Fitting a Minibinder to an Aromatic Patch on a PD-(D/E)XK Nuclease Domain

The surface covered by this binder is a patch of aromatic side chains, displayed on a helix and bordered by a loop and a strand. It belongs to a PD-(D/E)XK nuclease domain-containing protein from Anaerobiospirillum succiniciproducens, and the binder is a 93-residue minibinder. All structures and rankings here come from prediction; no affinity has been measured.

Target sequence: PEGMPGVNHKLFSLLSNKKEVFERLHQGGKSIADLFDDILNCLDGTSFIEPNYEKALTATLFWPFFFSGYYAQREVQSLFGYADLVIYKQENGPMVPDVVIEFKLARCRDNVIKKLDEGSKQMVDRKYGFSLLNSDPHRYCIVISNALKQVAAVSRINRDGTYAVEYQHTDINAKGIAQTK

Starting binder: GVEYKINLSSRTLFLKAPEKRAQALFNLFKGSDFESDPRKQLVVGRGKYRGFEFSFRIKRLSEDILSIEIKVLSDNSEEEVRKFFENIVRAVQ

In the starting model, binder residues F26, F29, F34, V43, F56 and I58 surround target W63, while binder L25 and L66 lie against target F67. At the border, binder F34 forms a backbone hydrogen bond with target R74, and binder R60 hydrogen-bonds to the backbone of target F66 and F67. Mutations always refer to the binder, and each mutant is built on and compared with the current lead, initially this design.

E19K/Q23E/L25S/L42F ranks worse than the current lead. In the binder's first helix, position 19 gives up contact with target F12 and brings a positive charge near target K18, while serine 25 only grazes target F67. The binder shifts: its E23 and F26 reach target F12, but its R60 loses the bond to target F67. The new strand residue F42 finds no lasting partner. Charge repulsion and lost nonpolar contact are both plausible causes.

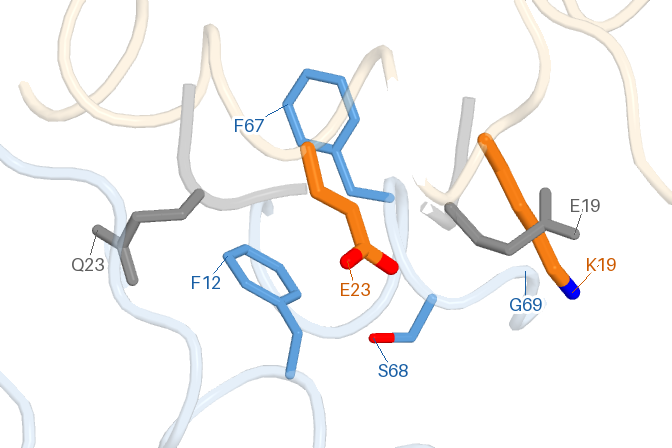
Q23E and E19K near target F12, F67, S68 and G69, with the old binder laid onto the new pose; old side chains are gray, new ones orange and target residues blue. Only one of the repeated predictions is pictured each time, with dashes for its possible hydrogen bonds; only those that persist from model to model count as bonds in the text.

Q23W/V43F ranks far worse, and the mutant cannot be placed reliably on the target. In the lead, binder Q23 only brushes target L43 and D44, whereas V43, on a binder strand, nestles among target F62, W63 and F66. A phenyl ring may be too bulky for that space, although the tryptophan could also be responsible.

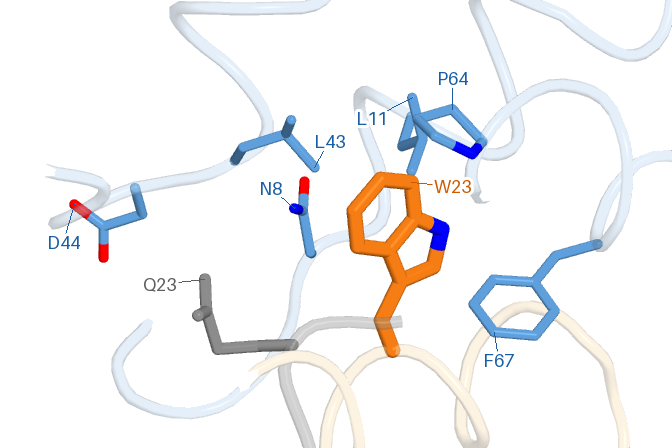
Q23W, laid onto the lead's pose, near target L11, L43, D44 and F67.

The mutant L25R/F29L/S36A/R60K ranks far worse. It yields no dependable complex, so only the old contacts offer guidance. Binder L25, F29 and S36 touch target F67, W63 and F62, respectively, and the mutations put a charge at the first site and smaller side chains at the others. Lysine 60 keeps arginine's charge but lacks the branched group that can bridge neighboring backbone carbonyls.

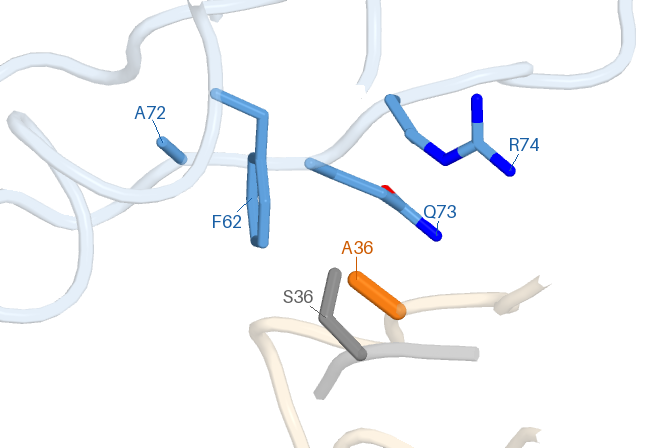
S36A beside target F62, A72, Q73 and R74.

With F26R/S36K, the design ranks far worse and its placement becomes uncertain. Binder F26 normally rests on target T60 and W63, and binder S36 on target F62. Both become long, positively charged residues, which probably pay heavily for shedding water against this largely nonpolar surface.

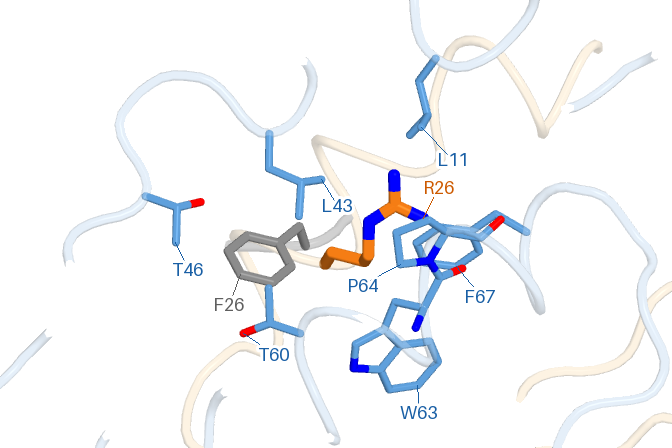
F26R, laid onto the lead's pose, near target L43, T60, W63 and P64.

P18E/Q23L/F26P/Q41N ranks far worse. In a shifted pose, binder L23 gains contact with target L11, F12 and F67, but position 26 leaves target W63 for F67, and binder R60 loses its bond to target F67. Binder E18 makes no sustained contact, and N41 hardly reaches target Y71. Proline lacks the amide hydrogen needed within a helix, so P26 may strain the binder as well as remove an aromatic contact.

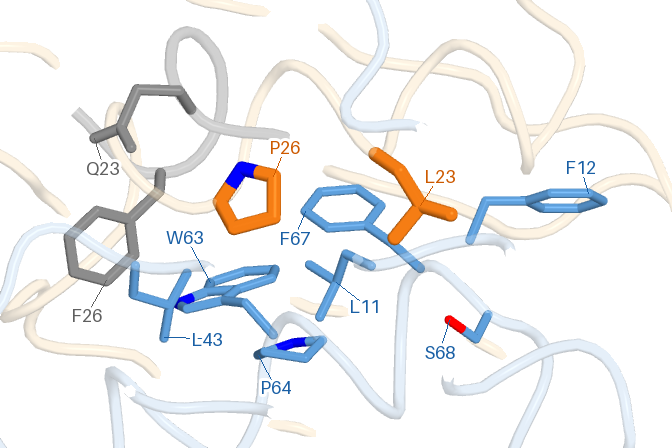
F26P and Q23L near target L11, F12, W63 and F67.

Combining Q23E/L25K/F26E/V43D gives a mutant that ranks far worse, with no credible docked arrangement. Every new side chain is charged, and those at 25, 26 and 43 replace residues that cover the target's aromatic helix. Aspartate 43 looks especially costly, because target F62, W63 and F66 offer no countercharge.

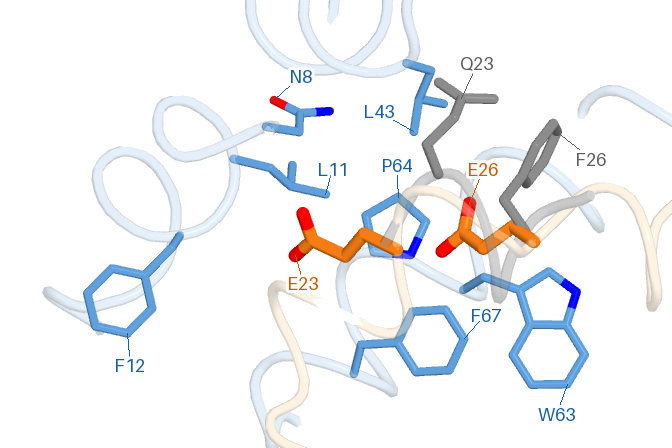
F26E and Q23E, laid onto the lead's pose, near target L11, F12, W63 and F67.

V43F/R60F ranks far worse, and the model cannot settle on a complex. Phenylalanine 60 cannot reproduce arginine's hydrogen bonds to the target backbone, and phenylalanine 43 again risks crowding target F62, W63 and F66. Suspicion of V43F grows, although both of its appearances involve another mutation. An aromatic target does not necessarily have room for more rings.

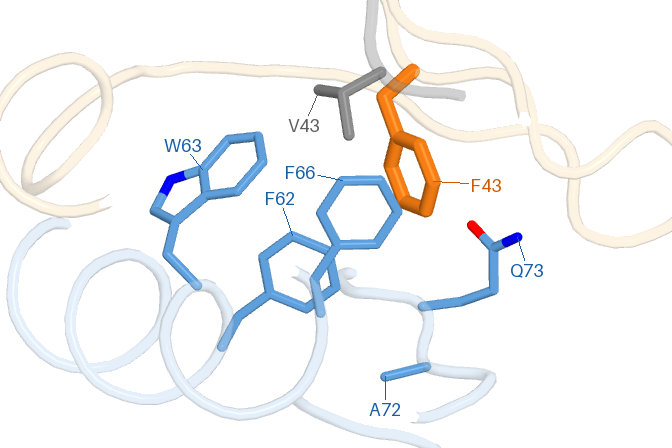
V43F among target F62, W63 and F66.

The combination F29S/Q41W/L42A/V43I ranks far worse and has no trustworthy pose. Serine removes a ring from beside target W63, tryptophan adds bulk next to target Y71, and isoleucine enlarges the side chain facing target F62, W63 and F66. Binder L42 scarcely meets the target, so alanine there may matter more to the binder's own fold. These effects cannot be separated.

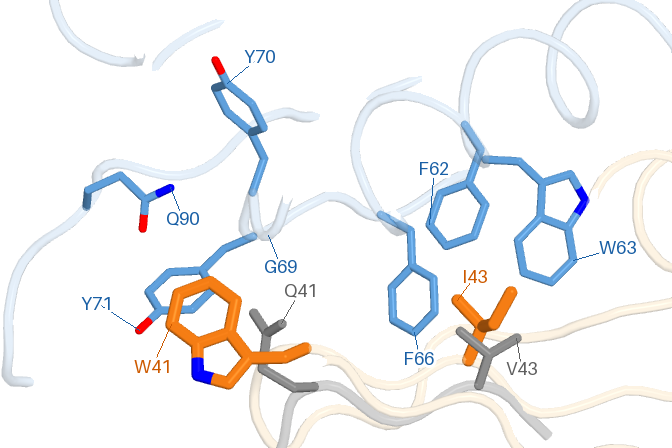
Q41W and V43I, laid onto the lead's pose, near target F62, W63, F66 and Y71.

K20E/F26L ranks about level with the current lead and is not retained. Binder position 20 moves from a glancing approach to target N8 and H9 into contact with target F12. Leucine 26 still covers target W63 and exchanges target T60 for L43. Set beside the mutants carrying arginine, proline or glutamate, this suggests that position 26 needs a nonpolar, helix-compatible residue, though not necessarily a ring.

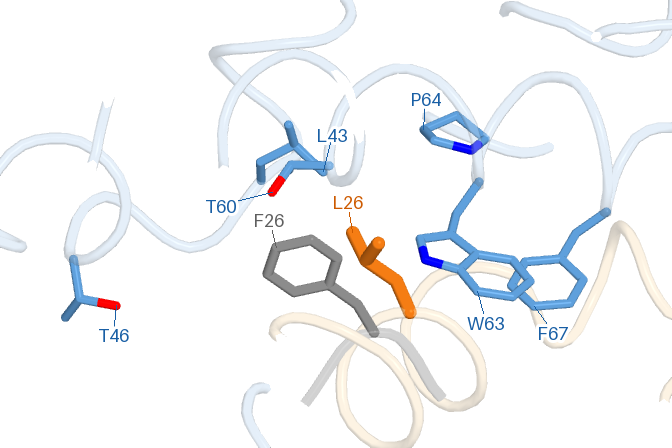
F26L near target L43, T60, W63 and P64.

For E19Y/F56N, the ranking is essentially unchanged, so the lead stands. The pose shifts, and binder Y19 lies along target F67, S68 and G69, hydrogen-bonding to the S68 backbone. Binder A22 and Q23 also engage target F67 as binder L25 leaves it. On the binder's sheet, N56 loses the contact that phenylalanine made with target W63. The gains and losses may simply cancel.

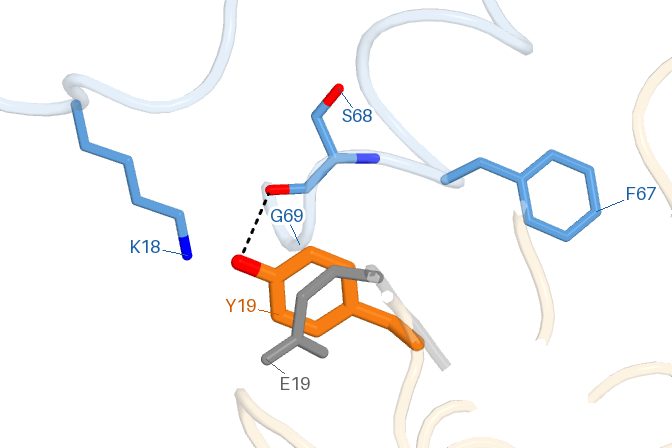
E19Y near target K18, F67, S68 and G69, with the old binder laid onto the new pose.

N27F/K30P ranks better and becomes the current lead. Neither original residue has a persistent target contact. Now F27, in the binder's first helix, lies against M4 and P5 in a target loop, while binder P30 lightly touches target A59, T60 and W63. This proline occupies a loop, where its rigidity is easier to accommodate than within a helix.

The binder also repositions, bringing its E19 and A22 onto target F67 in place of its L25. Binder E19 leaves target F12 and bonds to the backbone of target G69. Covering an additional nonpolar patch is an attractive explanation, but the gain belongs to the pair of mutations, and both are carried forward.

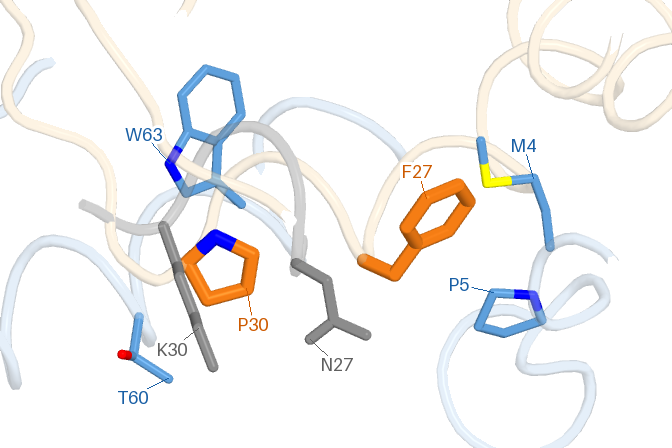
N27F and K30P near target M4, P5, T60 and W63.

Against this lead, A22L/F29H/F34Y/F84W ranks far worse, leaving no reliable complex to inspect. Binder A22 against target F67 and binder F84 against target M4 both grow larger, while histidine 29 brings polarity to target W63 and F67. Tyrosine 34 adds a hydroxyl to a ring fitted among target A59, F62, W63 and R74. Even conservative replacements may be disruptive where the fit is close.

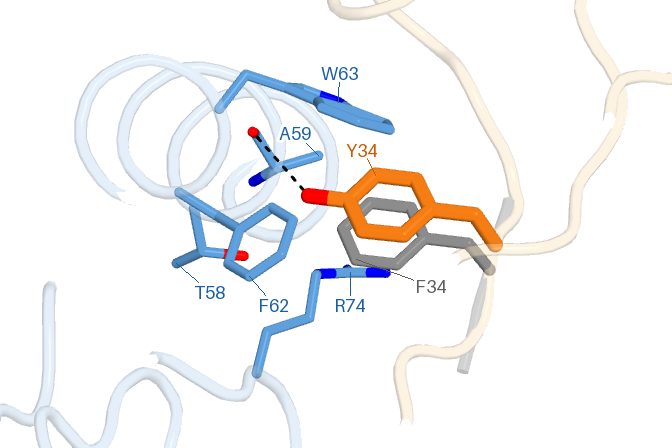
F34Y among target A59, F62, W63 and R74.

Q23K/F29R/F56P/R60K ranks far worse, and its position on the target is unresolved. In the lead, binder Q23 and R60 hydrogen-bond to the backbone of target F67 and F66, respectively, and lysines may not match that geometry. Arginine 29 introduces charge beside target W63. Asparagine was tolerated at binder position 56 in an earlier mutant, so any harm from proline may owe more to distorting the strand than to losing the ring.

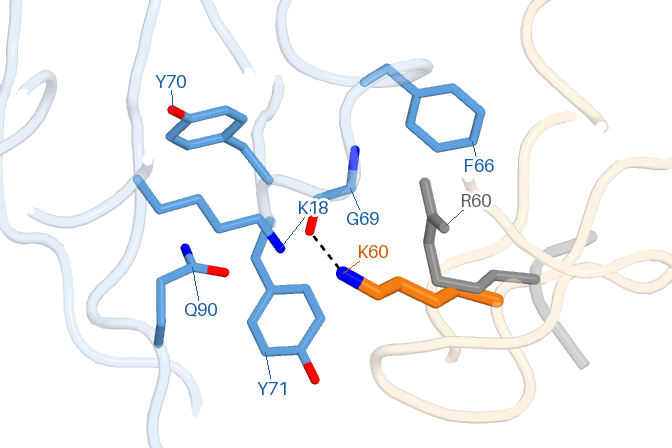
R60K near target K18, F66, G69 and Y71.

The mutant S10K/E19S/F27L/Q41N ranks worse. Leucine 27 keeps contact with target P5 but loses target M4. Serine 19 bonds to the backbone of target F67, while binder Q23 loses its own bond there and binder F26 parts from target L11 and F12. Binder positions 10 and 41 contribute little contact before or after. Reduced nonpolar coverage plausibly outweighs a new salt bridge between binder E63 and target K18.

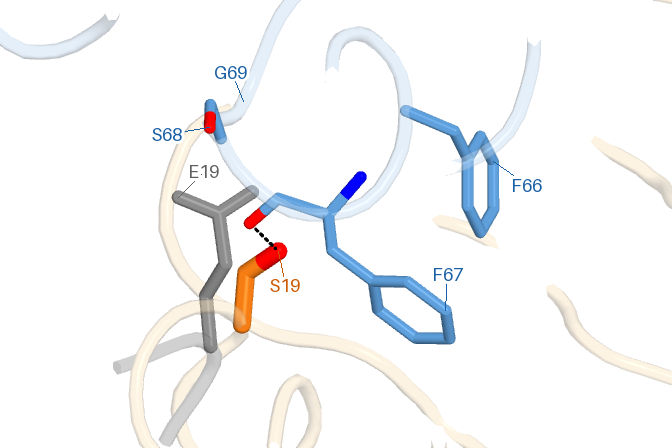
E19S beside target F66, F67, S68 and G69.

With P38A/L66F/N87A/A91H, the design ranks better, and all four mutations pass into the current lead. Alanine 38, in a binder loop, forms a backbone hydrogen bond with target Q73, perhaps using the amide hydrogen that proline lacks. On the sheet, binder F66 presents a larger, aromatic surface to the same partners as leucine, target F66 and F67.

In the binder's second helix, A87 and H91 maintain contact with target M4, and H91 adds a hydrogen bond to the backbone of target P5. Binder R60 switches its bond from target F66 to G69, as binder E19 releases that partner. The added backbone bonds may explain the improvement, but no mutation is tested alone.

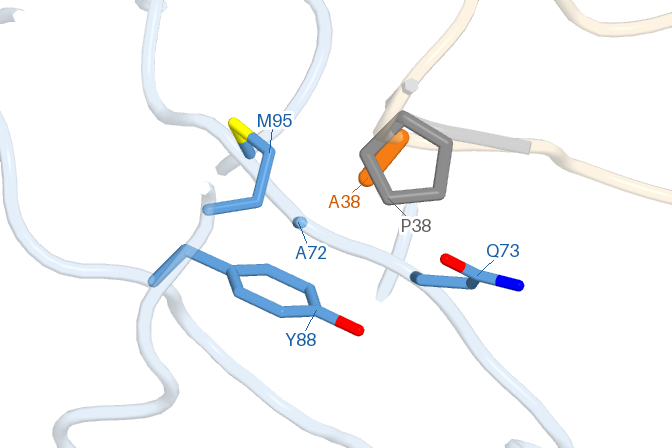
P38A near target A72, Q73, Y88 and M95.

I58V/L73I ranks about the same, leaving the lead in place. The shorter side chain at binder strand position 58 stays on target F66 and trades target W63 for F67, while binder loop position 73 remains without a stable contact. Exchanging one aromatic neighbor for another appears to cost little here.

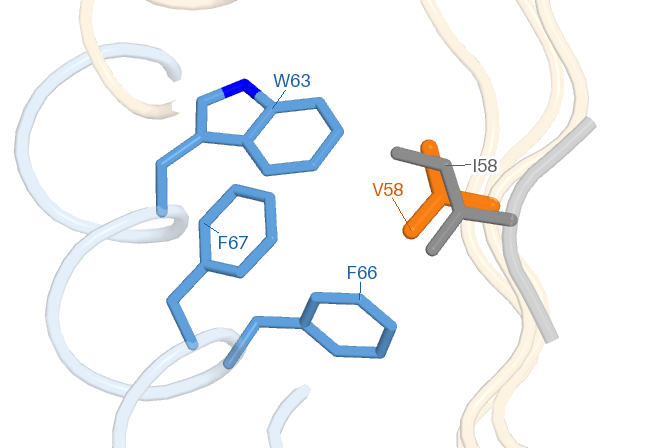
I58V beside target W63, F66 and F67.

P30D/R50I/I58V/R60Q ranks worse. Aspartate 30 loses the contact that proline makes with target F48 in the lead. Glutamine 60 removes a positive charge near target K18, but also forfeits the bond to target G69 and contact with target Y71. Binder position 50 loses its faint contact with target G3 and M4, and binder F84 also leaves M4. Since I58V was tolerated in the preceding mutant, the other mutations are likelier causes.

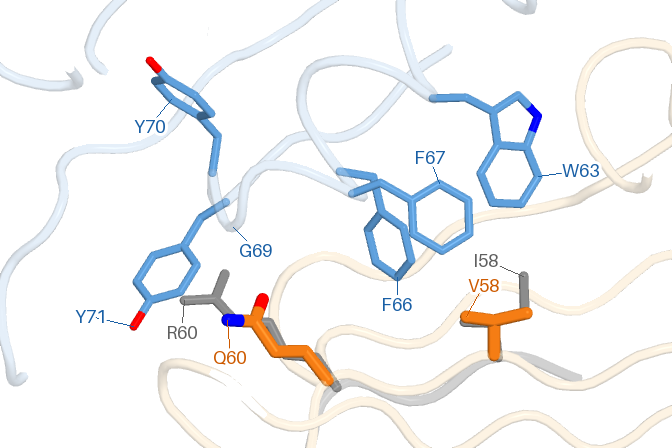
I58V and R60Q near target W63, F66, G69 and Y71.

The best design overall is N27F/K30P/P38A/L66F/N87A/A91H. It ranks far better than the starting binder, and its interface is predicted with confidence.

Final binder: GVEYKINLSSRTLFLKAPEKRAQALFFLFPGSDFESDARKQLVVGRGKYRGFEFSFRIKRLSEDIFSIEIKVLSDNSEEEVRKFFEAIVRHVQ

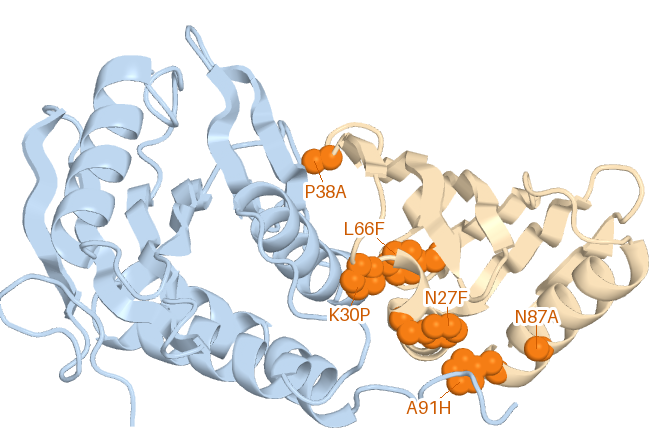
The whole final complex, with the target pale blue, the binder pale orange and side chains that differ from the start shown as orange spheres.

The predictions favor a close-fitting nonpolar cover over target F62, W63, F66 and F67, supplied by binder F26, F29, F34, V43, F56, I58 and F66. Leucine at 26 and valine at 58 appear acceptable, and F56 can be lost when E19Y accompanies the change. Phenylalanines at 29 and 34 and the compact valine at 43 are best retained: every mutant altering them ranks far worse, though always with other mutations present.

Around that core, the favored design covers target M4 and P5 with binder F27 and the second helix, and meets target F48 with binder P30. It also hydrogen-bonds to the target backbone through binder Q23, S36, R60 and H91, and through the main chain at 29, 34 and 38. The predictions argue against charges facing the aromatic patch, extra bulk at binder position 43, replacement of binder R60, and proline within the binder's contacting helix or strands.